The target was the sulfur relay protein TusB from Photobacterium.

Target sequence: MLHIFTSSPFQSRALEQSLSTIVADDAVLLIQDAVLAITANFDALTVLRDQGITISVLLPDLHARGLVGRLGEGFEGVDYQGFVSLTEAHETQMKWD

Starting binder sequence: SVGDAEEIVNKIMKLLLSGNYTLEDIERLEEEVRIGEPKAGGALRSEYGLMEILLHYLKFAKEDPDAAQVVHELLKVIERKLKKQ

In silico complex, binder last:
Amino acid sequence: MLHIFTSSPFQSRALEQSLSTIVADDAVLLIQDAVLAITANFDALTVLRDQGITISVLLPDLHARGLVGRLGEGFEGVDYQGFVSLTEAHETQMKWD
Amino acid sequence: SVGDAEEIVNKIMKLLLSGNYTLEDIERLEEEVRIGEPKAGGALRSEYGLMEILLHYLKFAKEDPDAAQVVHELLKVIERKLKKQ
Repeated sequence: MLHIFTSSPFQSRALEQSLSTIVADDAVLLIQDAVLAITANFDALTVLRDQGITISVLLPDLHARGLVGRLGEGFEGVDYQGFVSLTEAHETQMKWD
Repeated sequence: SVGDAEEIVNKIMKLLLSGNYTLEDIERLEEEVRIGEPKAGGALRSEYGLMEILLHYLKFAKEDPDAAQVVHELLKVIERKLKKQ
């Protein structure tokens, strides 16, 4: 399952709420304001990484917010093609806001 | 009926083919997705989530070719997923 987050983790508890739902072989994609997650240490992301979950971040949305230079280890930057590929690679998806 | 996933997809396709759509047209479709969206927990497990994302990027599609590309590709993904039942 692909879990897509659209809201800022500073304004939404969606990442924290998702921890009881996300399982092995799932993937995480951060888009829109959720890309702000790269700017701080969120415990929920550490838990997900420790479970082996790949955390992808949409590069166009980082560019729009001036954050591309802050993308660090523990996040996989993806372009629009990578976004579409993730939606095809998983039969099902959840959108968290 | 209002909120039906296949009907919303058809309306989005018609909107894109017309090329003559407004922010109000997009916002009306966003409301239809919200009506069709199962209201449970803090997350949605359906193609309605992808439709909502598509409509977000559609707001920029006339002025941003990269956003236009996402809209067209996501629509194809949504159509394929709906045909799988």

Every structure and outcome described here came from a model's prediction, and none from an experiment.

## Variant 1: L50D/D66R

What L50D/D66R did to predicted binding, relative to the starting design, was reduce it sharply. Binder Leu50, in helix 3, had rested against target Gln93, and binder Asp66, in helix 4, against target Tyr80. The variant could not be placed reliably on the target, so its contacts were unknown. Putting a charge in place of the leucine or reversing the charge at 66 could each have been costly. Both swaps were dropped.

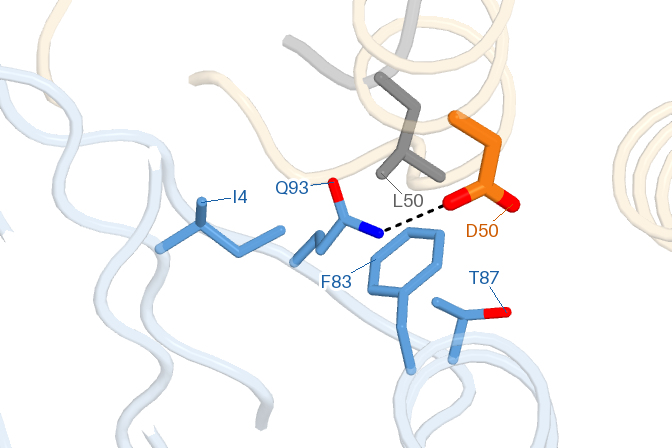
L50D beside target Ile4, Phe83, Thr87 and Gln93, with the old side chain in gray, the new one in orange and target residues in blue. In every panel, a dashed line is a polar contact in that particular model; the discussion ignores those that don't recur across predictions.

## Variant 2: K84R

With K84R, the computed verdict for binding was no change. Binder Lys84, near the end of helix 4, only grazed target Glu91, and arginine found no lasting partner, which suggested a peripheral position. The starting design stayed in place.

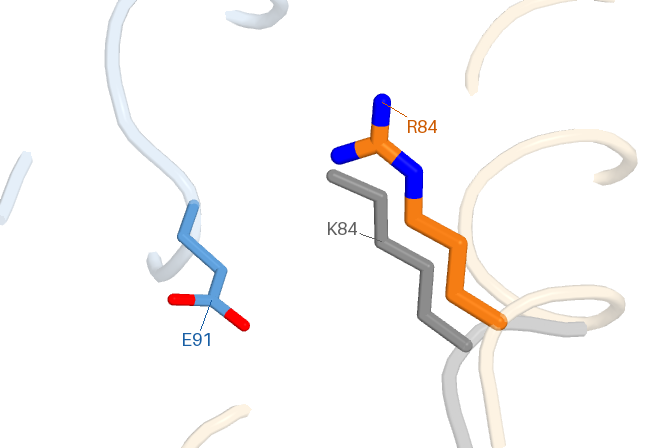
K84R near target Glu91.

## Variant 3: D66V

When D66V was introduced, predicted binding declined, and the swap was discarded. Binder Asp66 had lain against target Tyr80, whereas valine met target Pro60. Further along helix 4, binder Gln69 and Lys81 gained packing, but Val77 lost touch with target Thr87 and Glu88. The branched, nonpolar side chain may have seated the helix less favorably.

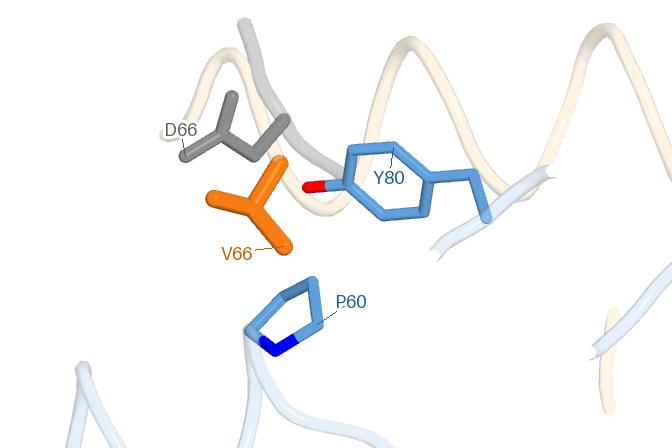
D66V with target Pro60 and Tyr80, the old binder overlaid on the new pose.

## Variant 4: E73D

The effect of E73D on modelled binding was to improve it. In helix 4, aspartate touched target Val84 as glutamate had, while binder Tyr57 gained contact with target Leu58 and binder Leu74 with target Val84. An acid shorter by one carbon may have let the neighboring nonpolar surfaces settle closer together. This became the best design so far.

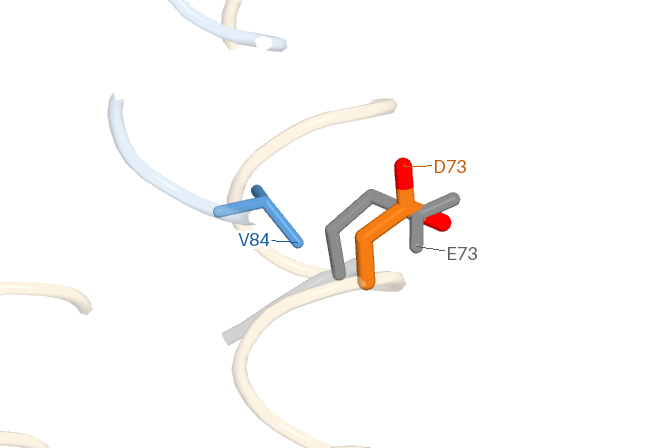
E73D beside target Val84.

## Variant 5: L74F

For L74F, the predicted verdict was no change from the best design so far. Both side chains at this helix 4 position sat against target Phe83, Val84 and Thr87. Binder Leu50 gained contact with target Thr87, but binder Ser46 and Lys81 lost hydrogen bonds to target Gln93 and Thr87, respectively. The larger ring seemed to fit without net benefit, and leucine stayed.

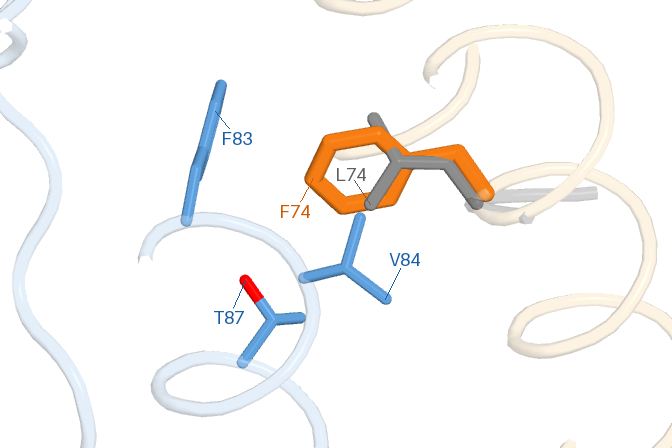
L74F against target Phe83, Val84 and Thr87.

## Variant 6: A67L

When A67L entered helix 4, computed binding held steady. Leucine leaned on target Tyr80, which alanine had only brushed, and new backbone hydrogen bonds formed with target Gln93 and Asp97. However, binder Tyr57 came away from target Leu58 and Tyr80, perhaps cancelling those gains. The swap was not kept.

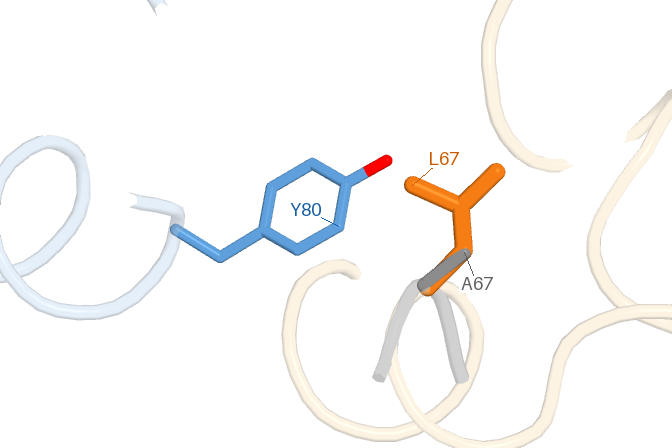
A67L beside target Tyr80.

## Variant 7: V70F

What V70F did to predicted binding was improve it. Binder Val70, in helix 4, had reached only target Tyr80, while phenylalanine spanned target Tyr80, Phe83 and Val84. Binder Leu74 gave up its contacts with the latter pair, but a broad ring probably covered this aromatic, nonpolar patch better. V70F joined E73D in the best design so far.

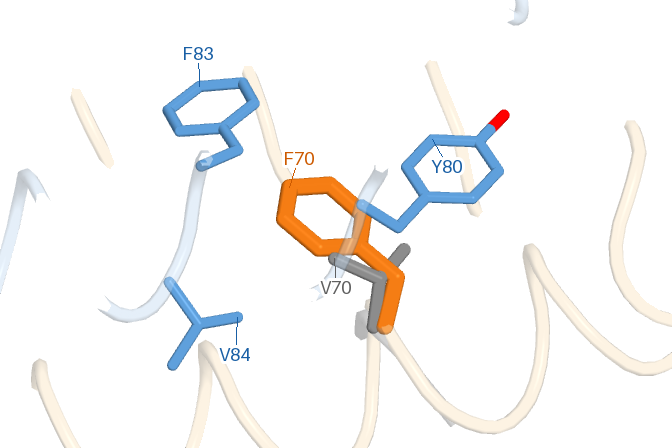
V70F against target Tyr80, Phe83 and Val84.

## Variant 8: H56Y

With H56Y, the modelled verdict for binding was no change. Histidine and tyrosine in helix 3 both lay against target Gln32, and the larger ring added no new contact. Histidine was retained.

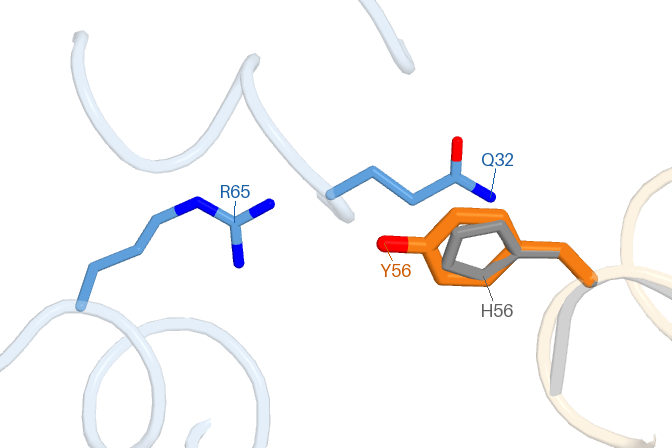
H56Y near target Gln32 and Arg65.

## Variant 9: D66E

When D66E was introduced, predicted binding stayed level. Glutamate preserved both the negative charge and the contact with target Tyr80, which may explain why it was tolerated where valine had not been. It was not carried forward.

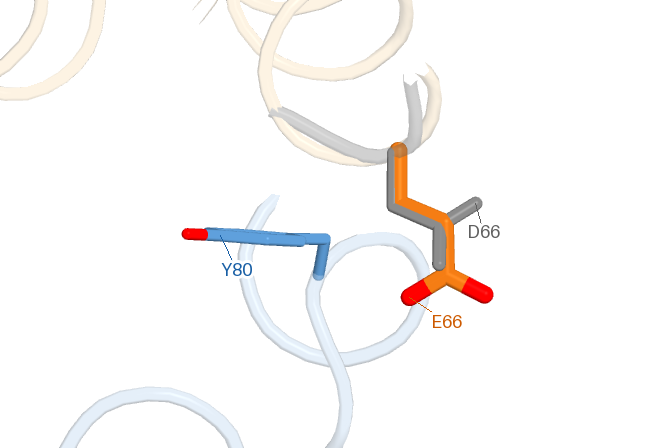
D66E beside target Tyr80.

## Variant 10: I53Q

I53Q did essentially nothing to computed binding. Binder Ile53, in helix 3, had nestled among target Ile4, Ile31, Phe83 and Lys95, and glutamine kept only the isoleucine contacts. A new salt bridge between binder Glu37 and target Lys95 may have offset the lost packing. Isoleucine stayed.

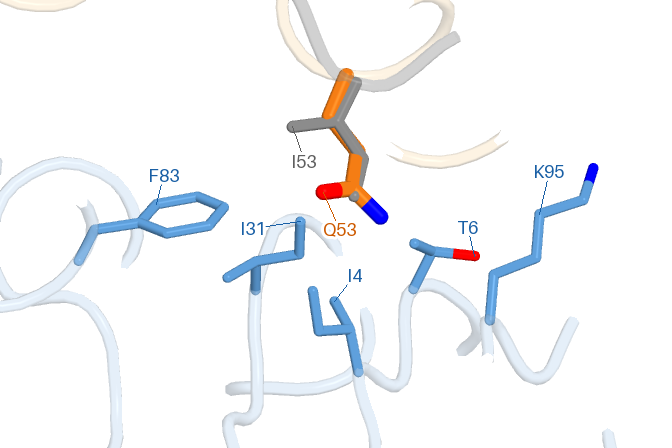
I53Q among target Ile4, Thr6, Ile31, Phe83 and Lys95.

## Variant 11: E6M/L54A

For E6M/L54A, the predicted verdict was improvement. Neither binder position 6, in helix 1, nor 54, in helix 3, held a stable contact with the target before or after. Elsewhere, binder Glu52 no longer sat near the like charge of target Asp97, binder Leu50 replaced Val77 against target Thr87, and binder Lys81 lost its packing with target Gln93. The benefit was probably indirect and could not be assigned to either swap. Both were carried into the best design so far.

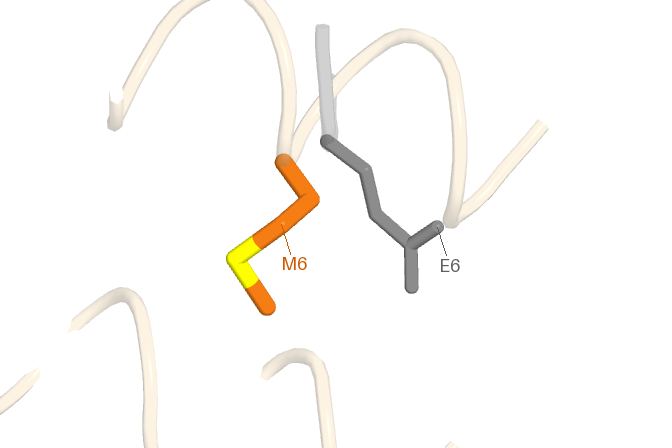
E6M, with no target residue close enough to be drawn.

## Variant 12: D66E

When D66E was introduced into this updated design, modelled binding again held steady. Either acid rested on target Tyr80, so the extra length appeared to matter little. Aspartate remained.

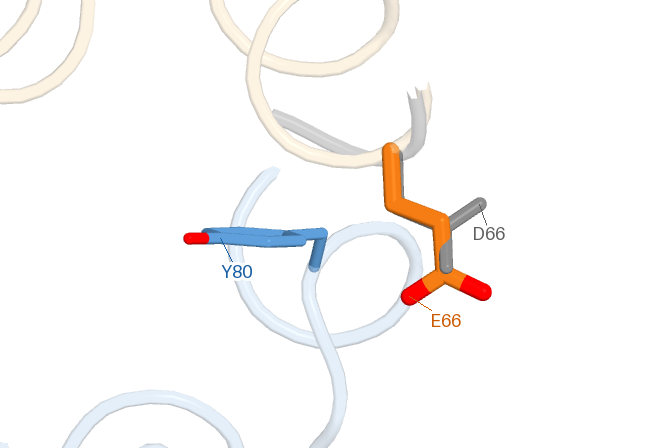
D66E next to target Tyr80.

## Variant 13: I8V

What I8V did to predicted binding was essentially nothing. Neither side chain at this helix 1 position engaged the target. The hydrogen bond from binder Lys81 to target Gln93 disappeared at no evident cost. The swap was left out.

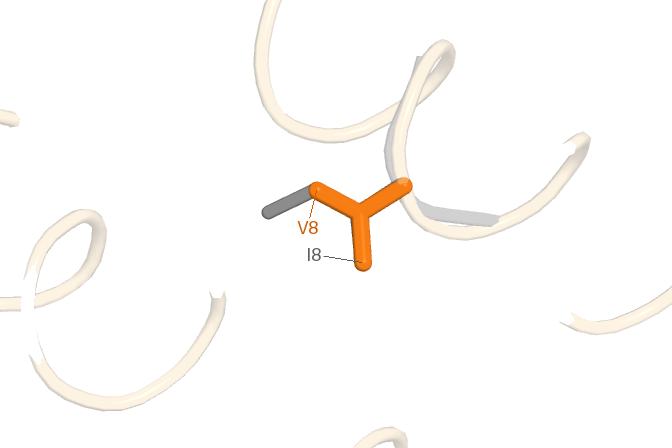
I8V, with no target residue near enough to show.

## Variant 14: H56L/F70V

With H56L/F70V, the computed verdict for binding was impairment. Binder Leu56 only skimmed target Thr6 and Gln32, although binder Tyr57 gained contacts with target Ile31 and Gln32. Binder Val70 kept target Tyr80 and Phe83 but lost Val84, and binder Ala67 parted from target Tyr80. The decline fitted the earlier advantage of phenylalanine over valine, though H56L may have contributed. Neither swap was kept.

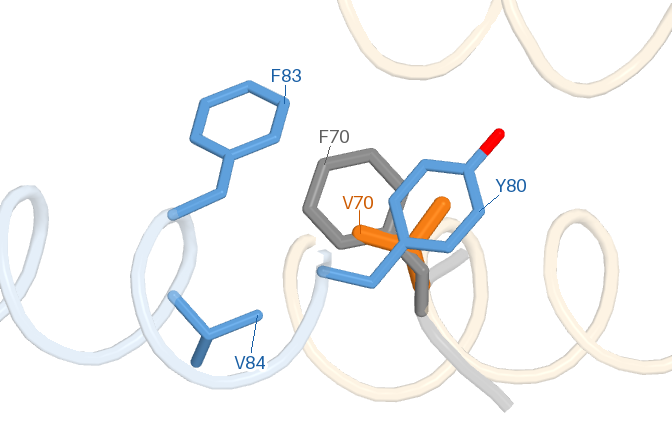
F70V against target Tyr80, Phe83 and Val84.

## Variant 15: D64E/F70I

When D64E/F70I was introduced, predicted binding fell steeply, and the pair was rejected. Binder position 64, in a loop, scarcely reached target Tyr80 with either acid. Binder Ile70, like valine, missed target Val84, and binder Tyr57 and Ala67 both lost contact with target Tyr80. Losing the ring was the likelier cause, but neither swap was tested alone.

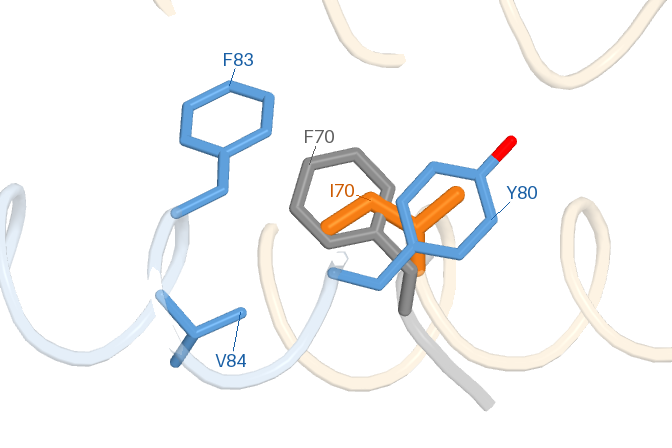
F70I against target Tyr80, Phe83 and Val84.

## Variant 16: L50Q/Y57H

The effect of L50Q/Y57H on modelled binding was to reduce it. In helix 3, binder Gln50 kept leucine's contacts with target Thr87 and Gln93. Binder Tyr57 had touched target Leu58, Asp61 and Tyr80 and hydrogen-bonded to that aspartate, whereas histidine reached only Tyr80. The smaller ring and missing hydroxyl offered a plausible explanation, although added polarity at 50 could also have mattered. Both swaps were dropped.

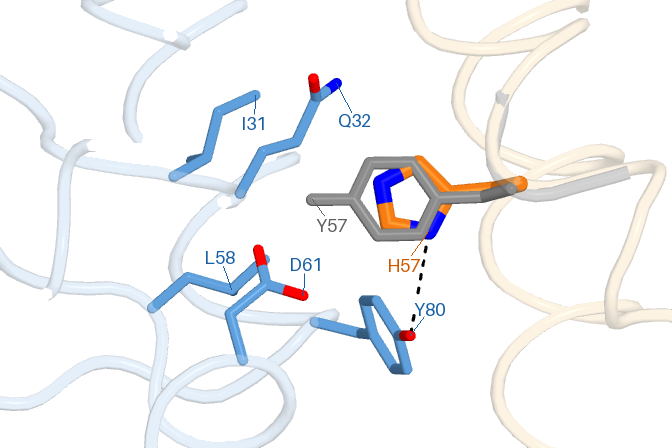
Y57H among target Ile31, Gln32, Leu58, Asp61 and Tyr80.

## Variant 17: R80S

For R80S, the predicted verdict was no change. Binder Arg80, in helix 4, had formed a salt bridge with target Glu88, and serine made no persistent contact. Binder Val77 regained target Thr87, while binder Lys81 lost its hydrogen bond to target Gln93. The bridge may have been worth little, as is common where water competes for the charges. Arginine stayed.

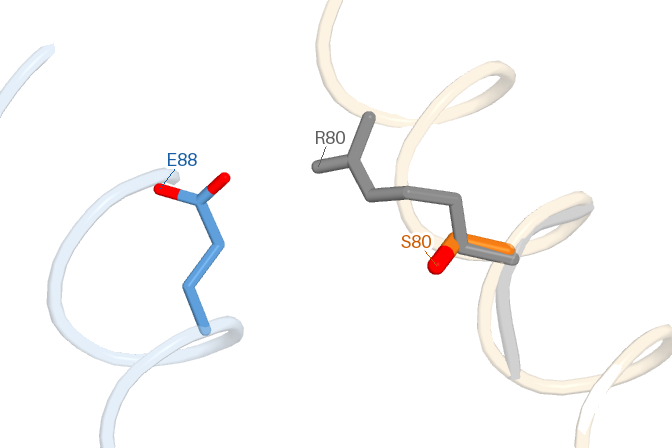
R80S near target Glu88.

## Variant 18: G49S/A68K

When G49S/A68K was introduced, computed binding held steady. Binder Ser49, in helix 3, settled against target Lys95, which glycine had hardly reached, while position 68 in helix 4 stayed clear of the target. Binder Lys81 again lost its hydrogen bond to target Gln93. Neither swap was adopted.

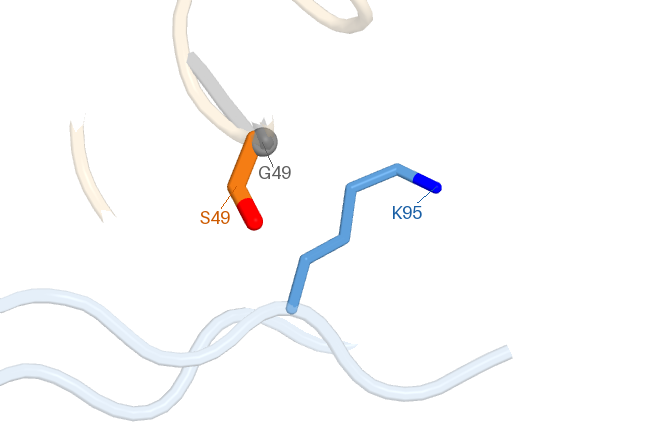
G49S beside target Lys95.

## The final design

The best design overall was variant 11, which carried E6M/L54A/V70F/E73D and was predicted to bind far better than the start, with a confidently modelled interface.

Final binder sequence: SVGDAMEIVNKIMKLLLSGNYTLEDIERLEEEVRIGEPKAGGALRSEYGLMEIALHYLKFAKEDPDAAQFVHDLLKVIERKLKKQ

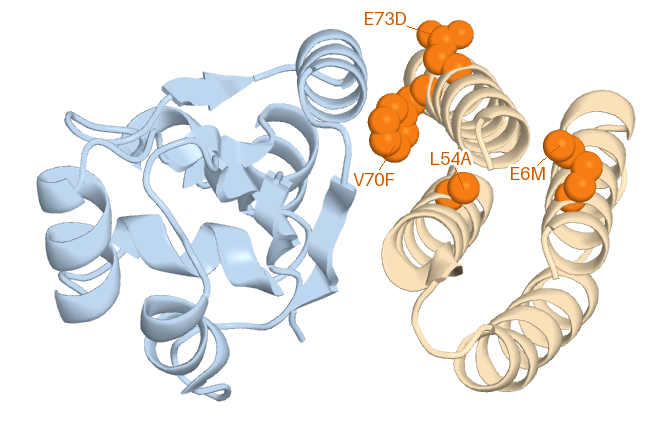
The whole final complex, with the target in pale blue, the binder in pale orange and side chains that differ from the start as orange spheres.

## What the predictions favored

Binder helices 3 and 4 carried the interface. The clearest preferences were in helix 4: phenylalanine at 70, spread over target Tyr80, Phe83 and Val84, and aspartate over glutamate at 73, beside target Val84. Either acid suited position 66, next to target Tyr80. Binder Lys81 hydrogen-bonded to the backbone of target His90 and Glu91, but was never varied.

In helix 3, the predictions favored tyrosine at 57, within hydrogen-bonding reach of target Asp61, and leucine at 50, against target Thr87 and Gln93, although that evidence came from paired swaps. Binder Glu52 supplied an untested salt bridge to target Lys95. Away from direct contact, binder Met6 and Ala54 were favored as a pair. The binder also tolerated glutamine at 53, tyrosine at 56, leucine at 67, phenylalanine at 74 and serine at 80, none with a predicted gain.

The predictions argued against valine at 66 and branched aliphatic side chains in place of the ring at 70. With less certainty, since each came with another swap, they also disfavored aspartate or glutamine at 50, histidine at 57 and arginine at 66.